# Mutating an antibody Fv against UPF0270 protein plu0398

Our target was UPF0270 protein plu0398: MIIPWQQLEPETLLNLIESFVLREGTDYGEDEKSLEQKVANIRHQLERGDVMLVWSELHESVNIVPKEMFHS

And this was the starting antibody Fv: VH: QVQLVQSGAEVKKPGSSVKVSCEASGVTDNNVVISWVRQAPGQGLEWMGGIDLISGTTNYAQKFQGRVTITADGLTSTVYMELSRLRSEDTAVYFCARAPAVLPQYPHSFDIWGQGTMVTVSA VL: DIQMTQSPSSLSASVGDRVTITCRASQSIRTNLNWYQQKPGKAPSLLIFSTEYLLSGVPSRFSGSGSGTDFTLTISSLQPEDFATYYCQQAYSSSPTFGQGTKVEIK

In silico complex, binder last:
């Protein structure tokens, strides 16, 4: 389920992005960027339309996914 | 539409090297990882390594470290995989595959694949 | 390396059947689990990424679930074009690994 990020309170959006960044995901590549830089990059990607917020009913959490994988 | 087109089949002798190309067409964003995955006849899939097209950073499976080299030519949108010191066990179909790098959590979600390149290693 | 074990290795089914394939990881991979379909002589096709999300163009009869170490791919009503080999793949570590595959054959 797509969550319209534009309708979220700024602090709520920030918290969701931080939570996503802090989750263990993959070990692919080392990243020298700070938490703040990673969050800012995702915020920029949301604004560009490169990524989307989605709700997982299965895991009751918000995920961030690449838009291209949902739209061919 | 993005497509990955690979070079043709190869027959090689043990001890030699092979270099397989993977050309991306229709690419509008280089924020991707290109990986190489092989499949021996009748067997499953085995990831060999990948390259981030923006940073040029490579990552290799430990099994292939020292034998595989992955490079990219940004001018031609072509990625190359070279496997050295070939053995009969290296007989396989070699695929290139693309994953988005826009998010660091998805560099191994291979949403587009090349057609595969058969490499046969025999005396 | 994280070992991925699929069950069953093969199955025979009829059109219209509900098919379930399981995948177990040797350690937690959270939700970083992908499913691929491969037909003979063809490259694999990504069906599902991050456990549950269908790639664009994948029919809704495919679904995925699980977390941690245990994952399931379900085909709710098998169609003729679904006879193929299915692979799970962890995308958690820097070195992704695949299950050994599950071949779905016509009965």
């Amino acid at each position: 389920m797509i969550i319209p990020w534009q309708q979220l309170e700024p602090e709520t959006l920030l918290n969701l992005i931080e939570s996503f960044v802090l989750r263990e995901g993959t070990d692919y590549g080392e990243d020298e960027k700070s938490l703040e830089q990673k969050v800012a990059n995702i915020r920029h990607q949301l604004e560009r339309g490169d990524v989307m917020l989605v709700w997982s009913e299965l895991h009751e959490s918000v995920n961030i996914v690449p838009k291209e994988m949902f739209h061919s | 539409q993005v497509q990955l087109v690979q070079s043709g089949a190869e027959v090689k002798k043990p001890g030699s090297s092979v270099k397989v190309s993977c050309e991306a067409s229709g690419v509008t964003d280089n924020n991707v990882v290109i990986s190489w995955v092989r499949q021996a006849p009748g067997q499953g899939l085995e990831w060999m390594g990948g390259i981030d097209l923006i940073s040029g950073t490579t990552n290799y499976a430990q099994k292939f470290q020292g034998r595989v080299t992955i490079t990219a030519d940004g001018l031609t949108s072509t990625v190359y995989m070279e496997l050295s010191r070939l053995r009969s066990e290296d007989t396989a179909v070699y695929f290139c595959a693309r994953a988005p790098a826009v998010l660091p959590q998805y560099p191994h979600s291979f949403d587009i694949w090349g057609q595969g390149t058969m490499v046969t290693v025999s005396a | 390396d994280i070992q991925m074990t699929q069950s069953p290795s093969s199955l025979s089914a009829s059109v219209g059947d509900r098919v379930t394939i399981t995948c177990r990881a040797s350690q937690s991979i959270r939700t970083n689990l992908n499913w691929y379909q491969q037909k003979p002589g063809k490259a694999p096709s990504l069906l599902i990424f991050s456990t549950e999300y269908l790639l664009s163009g994948v029919p809704s009869r495919f679904s995925g679930s699980g977390s941690g170490t245990d994952f399931t791919l379900t085909i709710s009503s098998l169609q003729p074009e679904d006879f193929a080999t299915y692979y799970c793949q962890q995308a958690y570590s820097s070195s992704p690994t695949f299950g050994q595959g599950t071949k779905v054959e016509i009965k």

Residues are numbered sequentially along each chain, rather than by an antibody scheme. Every structure and binding change here was computed, and none was measured in the lab.

Let's look at the site. In the starting model, the heavy chain's third complementarity-determining region, CDR-H3, lay on a largely hydrophobic patch formed by target F20, I42, V51, I64, V65, P66 and M69, with polar Q45 and E68 nearby. CDR-L2 reached the target's S56 to H59 stretch, while CDR-H3 and CDR-L3 both met the target loop carrying Y28. Each mutant was built on, and compared with, the best design so far, which I'll call the parent.

## Light-chain N32S/S94E

Light-chain N32, in CDR-L1, grazed target G25, and S94, in CDR-L3, rested against target Y28. Engineered into the parent, N32S/S94E preserved predicted binding. The serine brushed target T26 and the glutamate still lay against Y28, so the interface seemed little changed. The parent stayed.

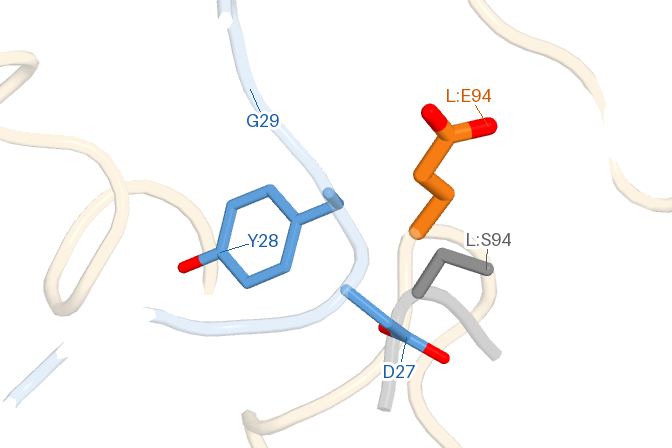
Light-chain S94E near target D27, Y28 and G29, with the old side chain gray, the new one orange and target residues blue. Dashes in these pictures mark polar contacts in a single prediction; the description keeps to bonds found in a majority of the models.

## Light-chain R30Y/S93N

Light-chain R30, in CDR-L1, just reached target R23 and E24, and S93, in CDR-L3, skimmed target D27. R30Y/S93N, we should note, left predicted affinity about where it was. The tyrosine settled against target E24 and G25, and the asparagine against D27. Closer contact with this loop apparently added little, and neither mutation was kept.

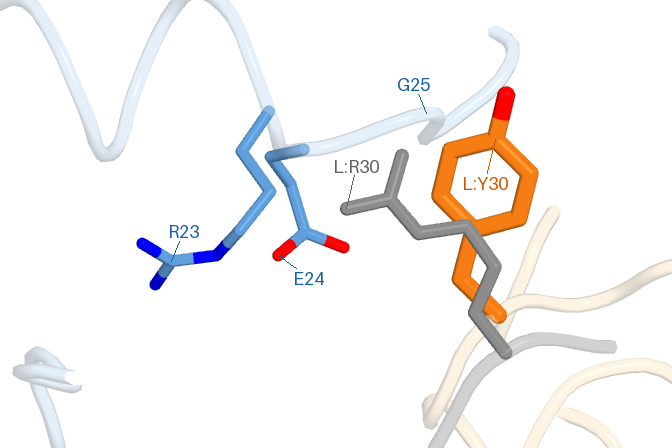
Light-chain R30Y beside target R23, E24 and G25.

## Heavy-chain P104G and light-chain E52D

Heavy-chain P104, in CDR-H3, made slight contact with target T26. Light-chain E52, in CDR-L2, hydrogen-bonded to target S56 and H59 and leaned on L58. As for P104G/E52D, this mutant was predicted to bind more loosely and was dropped. It could not be placed reliably on the target. Glycine may have loosened the loop, or the shorter aspartate may have missed its partners.

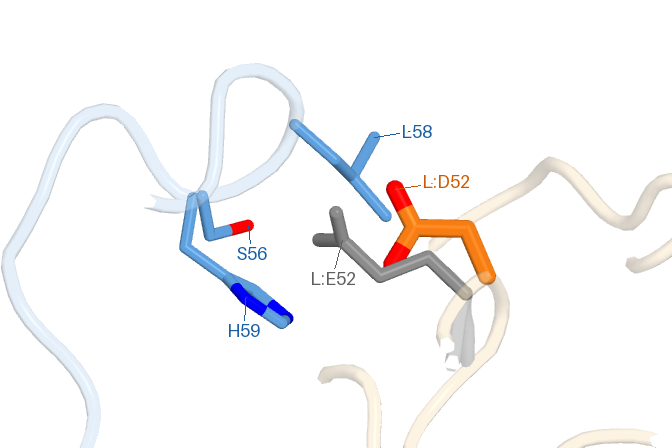
Light-chain E52D with target S56, L58 and H59.

## Light-chain T51Y/S94L

Light-chain T51, in CDR-L2, scarcely met target L58, while S94 lay against target Y28. When T51Y/S94L was introduced, predicted binding weakened, so the parent stood. The modelled arrangement was too uncertain to read contacts from. Both side chains grew, making crowding plausible, but neither mutation was tested alone.

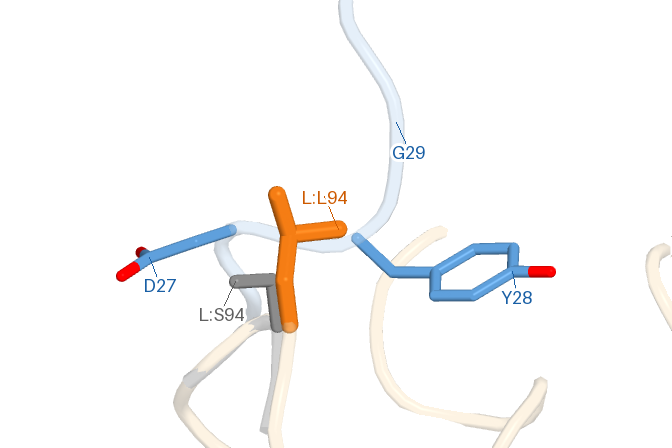
Light-chain S94L, laid onto the parent's pose, near target D27, Y28 and G29.

## Heavy-chain S109Y

Heavy-chain S109, in CDR-H3, only brushed target M69. From the prediction, one would expect S109Y to bind far more weakly than the parent, and it was discarded. No trustworthy pose emerged. My inference is that a tyrosine ring did not fit the space around this small serine, disturbing the loop or its approach to the target.

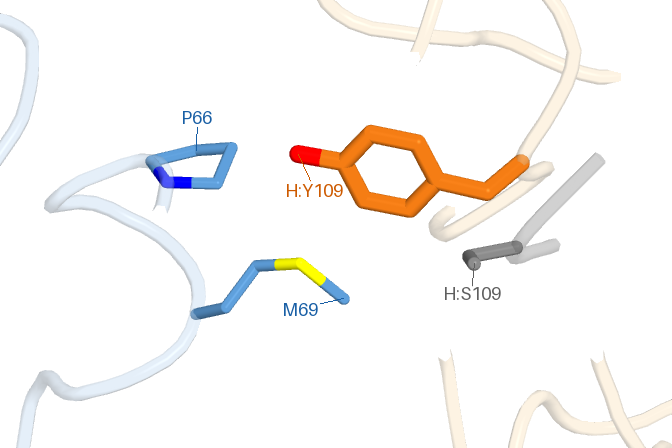
Heavy-chain S109Y beside target P66 and M69.

## Light-chain L55W/Y92N

Light-chain L55, in CDR-L2, sat against target M69, and Y92, in CDR-L3, shared a backbone hydrogen bond with target D27. Built into the parent, L55W/Y92N loosened predicted binding and was not kept. Its placement was uncertain, so contacts could not explain the loss. Either tryptophan's bulk or the missing tyrosine ring might have been responsible.

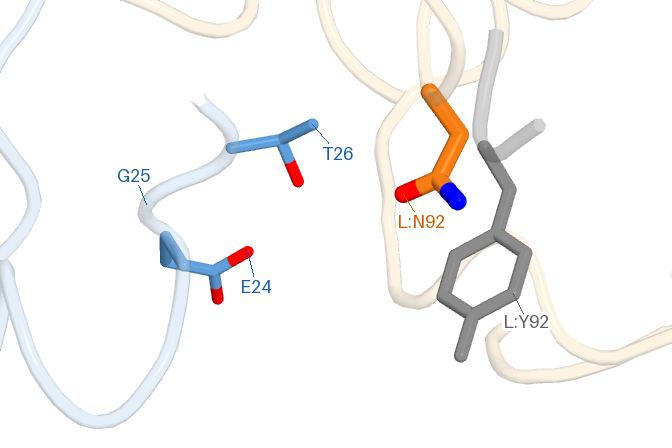
Light-chain Y92N near target E24, G25 and T26.

## Heavy-chain N59L/Q105V

Heavy-chain N59, in CDR-H2, had no consistent partner on the target, whereas Q105, in CDR-H3, rested on target F20. Note that N59L/Q105V weakened predicted affinity, leaving the parent in place. There was no dependable pose to inspect. Both mutations traded a polar amide for a hydrophobic group, and the branched valine might also have strained CDR-H3.

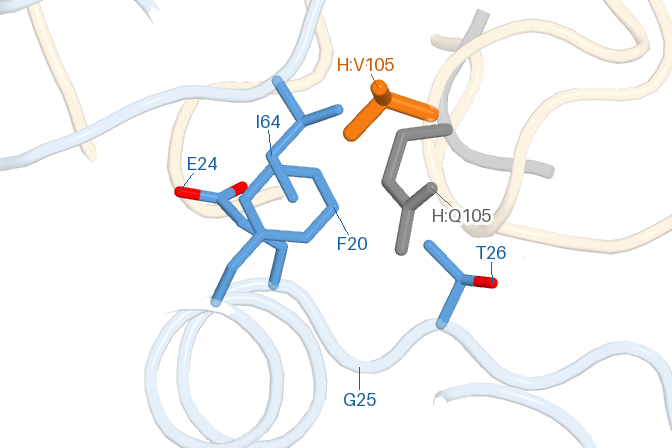
Heavy-chain Q105V among target F20, E24, G25, T26 and I64.

## Light-chain L55Y

Now back to light-chain L55, the CDR-L2 neighbour of target M69. With L55Y, the binder was predicted to hold the target much as the parent did. Tyrosine kept the M69 contact, suggesting that the flexible methionine could accommodate this ring as well as a leucine. The leucine was retained.

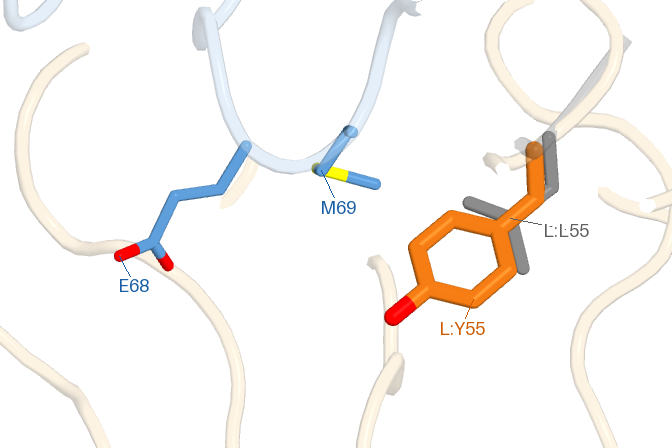
Light-chain L55Y beside target E68 and M69.

## Heavy-chain V33A/Q105G

Heavy-chain V33, in CDR-H1, made no lasting target contact, and Q105 lay against target F20. When V33A/Q105G went in, predicted binding stayed about the same.

The glycine formed a backbone hydrogen bond with target T26. Target Y28 met the alanine and heavy-chain D52, and hydrogen-bonded to the backbone of heavy-chain G50 and I51. However, heavy-chain V102 left target V51 and P66, and light-chain Y92 lost its bond to target D27. Gains and losses may have cancelled, and the parent remained.

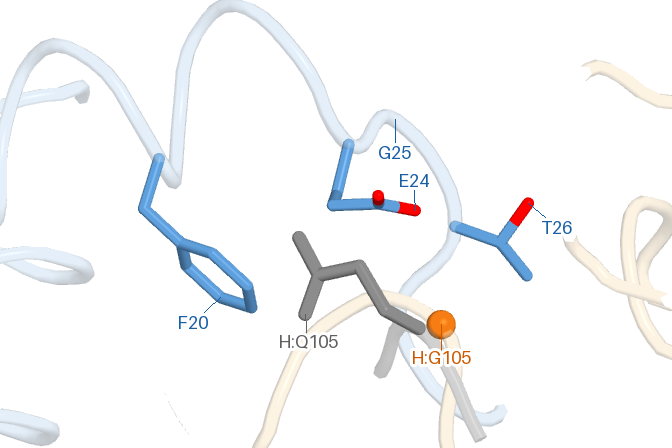
Heavy-chain Q105G with target F20, E24, G25 and T26.

## Light-chain Y53W

Light-chain Y53, in CDR-L2, touched target V54 and F70 and hydrogen-bonded to N63. The calculation led one to expect Y53W to bind about as tightly as the parent. Tryptophan spread across target V54, W55, S56, N63 and V65, and light-chain R30 picked up target G25. The wider coverage perhaps only offset the lost hydrogen bond and F70 contact. The mutation was not adopted.

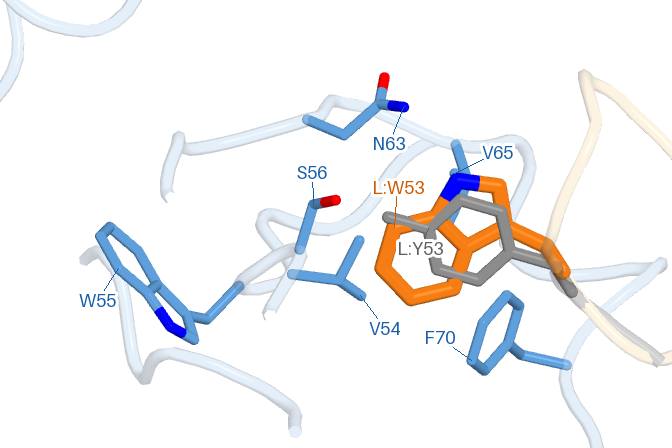
Light-chain Y53W among target V54, W55, S56, N63, V65 and F70.

## Heavy-chain V102N

Heavy-chain V102, in CDR-H3, nestled against target V51 and P66, with its backbone hydrogen-bonded to Q45. Engineered into the parent, V102N tightened predicted binding, and this mutant became the new parent.

Asparagine kept the backbone bond, lay against target Q45 and added a side-chain hydrogen bond to it. Elsewhere, heavy-chain D52 met target Y28, while heavy-chain P104 and Q105 bonded to the target backbone at T26 and F20, respectively. Light-chain Y92 lost its bond to target D27. An amide probably suited this polar rim of the patch, since it can both donate and accept hydrogen bonds with glutamine.

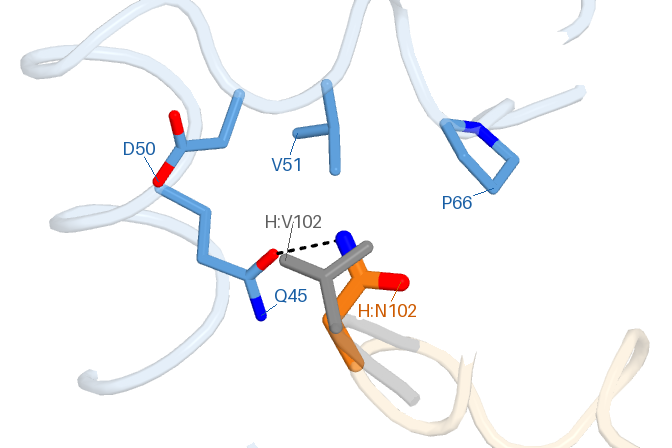
Heavy-chain V102N with target Q45, D50, V51 and P66.

## Heavy-chain L103P

Next door, heavy-chain L103 sat among target F20, I42, V51, I64, V65 and P66. L103P, you'll note, weakened predicted affinity and was rejected. Proline reached only target V51 and P66. Heavy-chain N102 and P104 lost their backbone bonds to target Q45 and T26, and heavy-chain D52 left target Y28. Proline likely underfilled the hydrophobic patch while also constraining the neighbouring backbone.

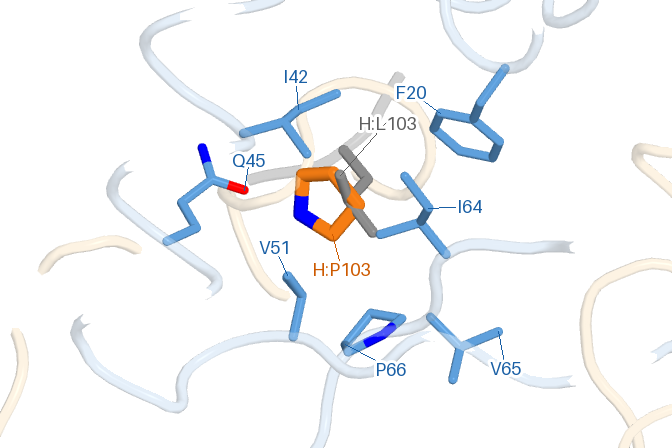
Heavy-chain L103P among target F20, I42, Q45, V51, I64, V65 and P66.

## Heavy-chain G50S and light-chain Y92W

Heavy-chain G50, in CDR-H2, grazed target Y28, and light-chain Y92 now touched and hydrogen-bonded to target E24. As for G50S/Y92W, its predicted binding was much like the parent's. The serine found no stable partner. Tryptophan covered target G25, T26 and D27 and regained the D27 backbone bond, but heavy-chain D52 and N59 left target Y28, and heavy-chain P104 lost its bond to target T26. It looked like an even trade, and the parent stayed.

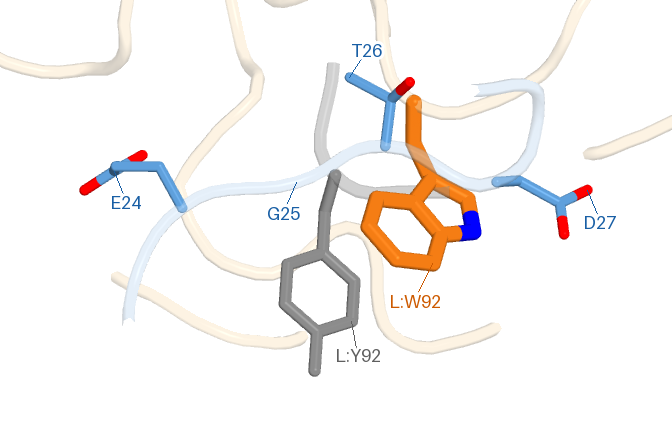
Light-chain Y92W beside target E24, G25, T26 and D27.

## Heavy-chain D52L/D111Y

Heavy-chain D52, in CDR-H2, lay against target Y28, and D111, in CDR-H3, only skimmed target M69. When D52L/D111Y was introduced, predicted binding improved, and both mutations were carried forward.

Leucine kept the Y28 contact. Tyrosine rested on target E68 and M69 and hydrogen-bonded to E68, although heavy-chain H108 lost a hydrogen bond to target Y28. Removing negative charges facing an acidic target may have helped, as may the new packing, but we cannot divide the credit between the mutations.

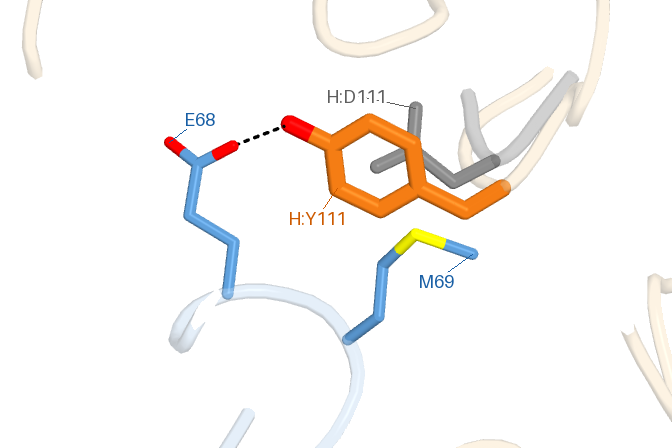
Heavy-chain D111Y beside target E68 and M69.

## Heavy-chain P107R and light-chain Y53I

Heavy-chain P107, in CDR-H3, leaned on target T26 and Y28. Light-chain Y53 touched target V54, N63 and F70, with a hydrogen bond to N63. P107R/Y53I was expected, from the calculation, to bind more tightly than the parent, and it took over that role.

The arginine merely grazed target Y28, the isoleucine touched only N63, and heavy-chain V33, L52 and N59 all left Y28. Meanwhile, heavy-chain N102 gained target P66, and light-chain N32 and E52 bonded to the target backbone at G25 and L58, respectively. The mutated residues' own contacts did not explain the gain, so perhaps the binder had settled differently.

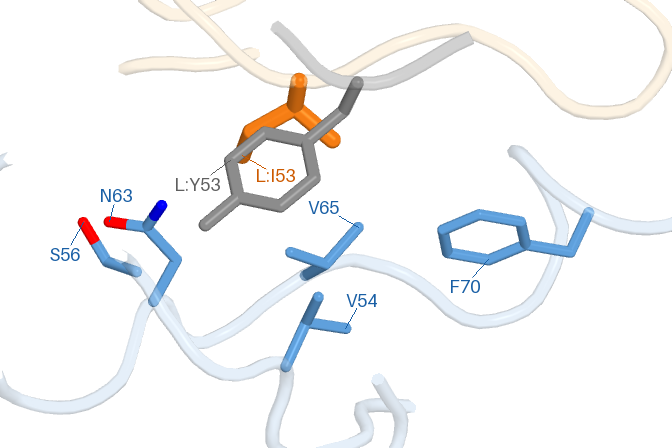
Light-chain Y53I among target V54, S56, N63, V65 and F70.

## Heavy-chain P104L and light-chain S93T

The backbone of heavy-chain P104 now hydrogen-bonded to target Y28, while light-chain S93 brushed target D27 and Y28. Built into the parent, P104L/S93T preserved predicted binding. Leucine just grazed target T26 and Y28, threonine behaved like the serine, and light-chain R30 gained target G25. Both positions seemed to tolerate these replacements, though neither was kept.

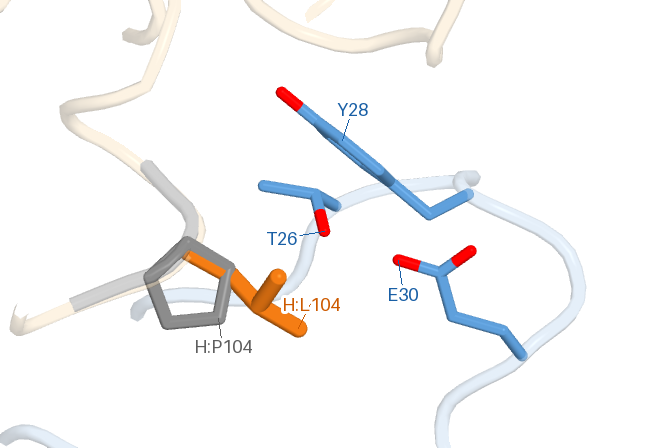
Heavy-chain P104L near target T26, Y28 and E30.

## Heavy-chain D52L/V102N/P107R/D111Y with light-chain Y53I

That left us with the best design overall: VH: QVQLVQSGAEVKKPGSSVKVSCEASGVTDNNVVISWVRQAPGQGLEWMGGILLISGTTNYAQKFQGRVTITADGLTSTVYMELSRLRSEDTAVYFCARAPANLPQYRHSFYIWGQGTMVTVSA VL: DIQMTQSPSSLSASVGDRVTITCRASQSIRTNLNWYQQKPGKAPSLLIFSTEILLSGVPSRFSGSGSGTDFTLTISSLQPEDFATYYCQQAYSSSPTFGQGTKVEIK

It was predicted to bind far better than the starting Fv, with moderate confidence in the modelled interface.

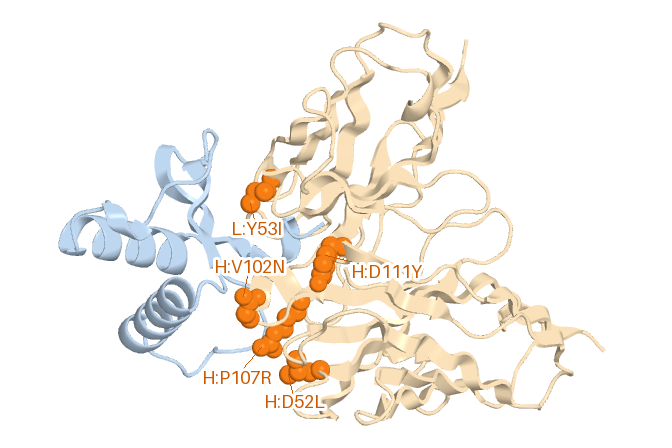
The whole final complex, with the target pale blue, the binder pale orange and side chains that differ from the start as orange spheres.

So what did this target want? The predictions favored a hydrophobic centre, with heavy-chain L103 against target I42 and I64, heavy-chain P100 and Y106 around target P66, and light-chain F49 and L55 on target M69.

Around that centre, they favored matched polar partners. The clearest case was an amide at heavy-chain 102 facing target Q45. Target E68 took a salt bridge from heavy-chain R98 and a hydrogen bond from heavy-chain Y111, and light-chain E52 bonded to target S56, L58 and N63. Uncharged side chains at heavy-chain 52 and 111 were supported only as a pair, as were heavy-chain R107 and light-chain I53. Heavy-chain D29 remained near target E68, a possible repulsion that went untested.

Extra contact with the target's E24 to Y28 loop did not reliably improve predicted binding. The predictions argued against replacing heavy-chain L103 with proline and, most strongly, against putting a bulky tyrosine in place of the small serine at heavy-chain 109.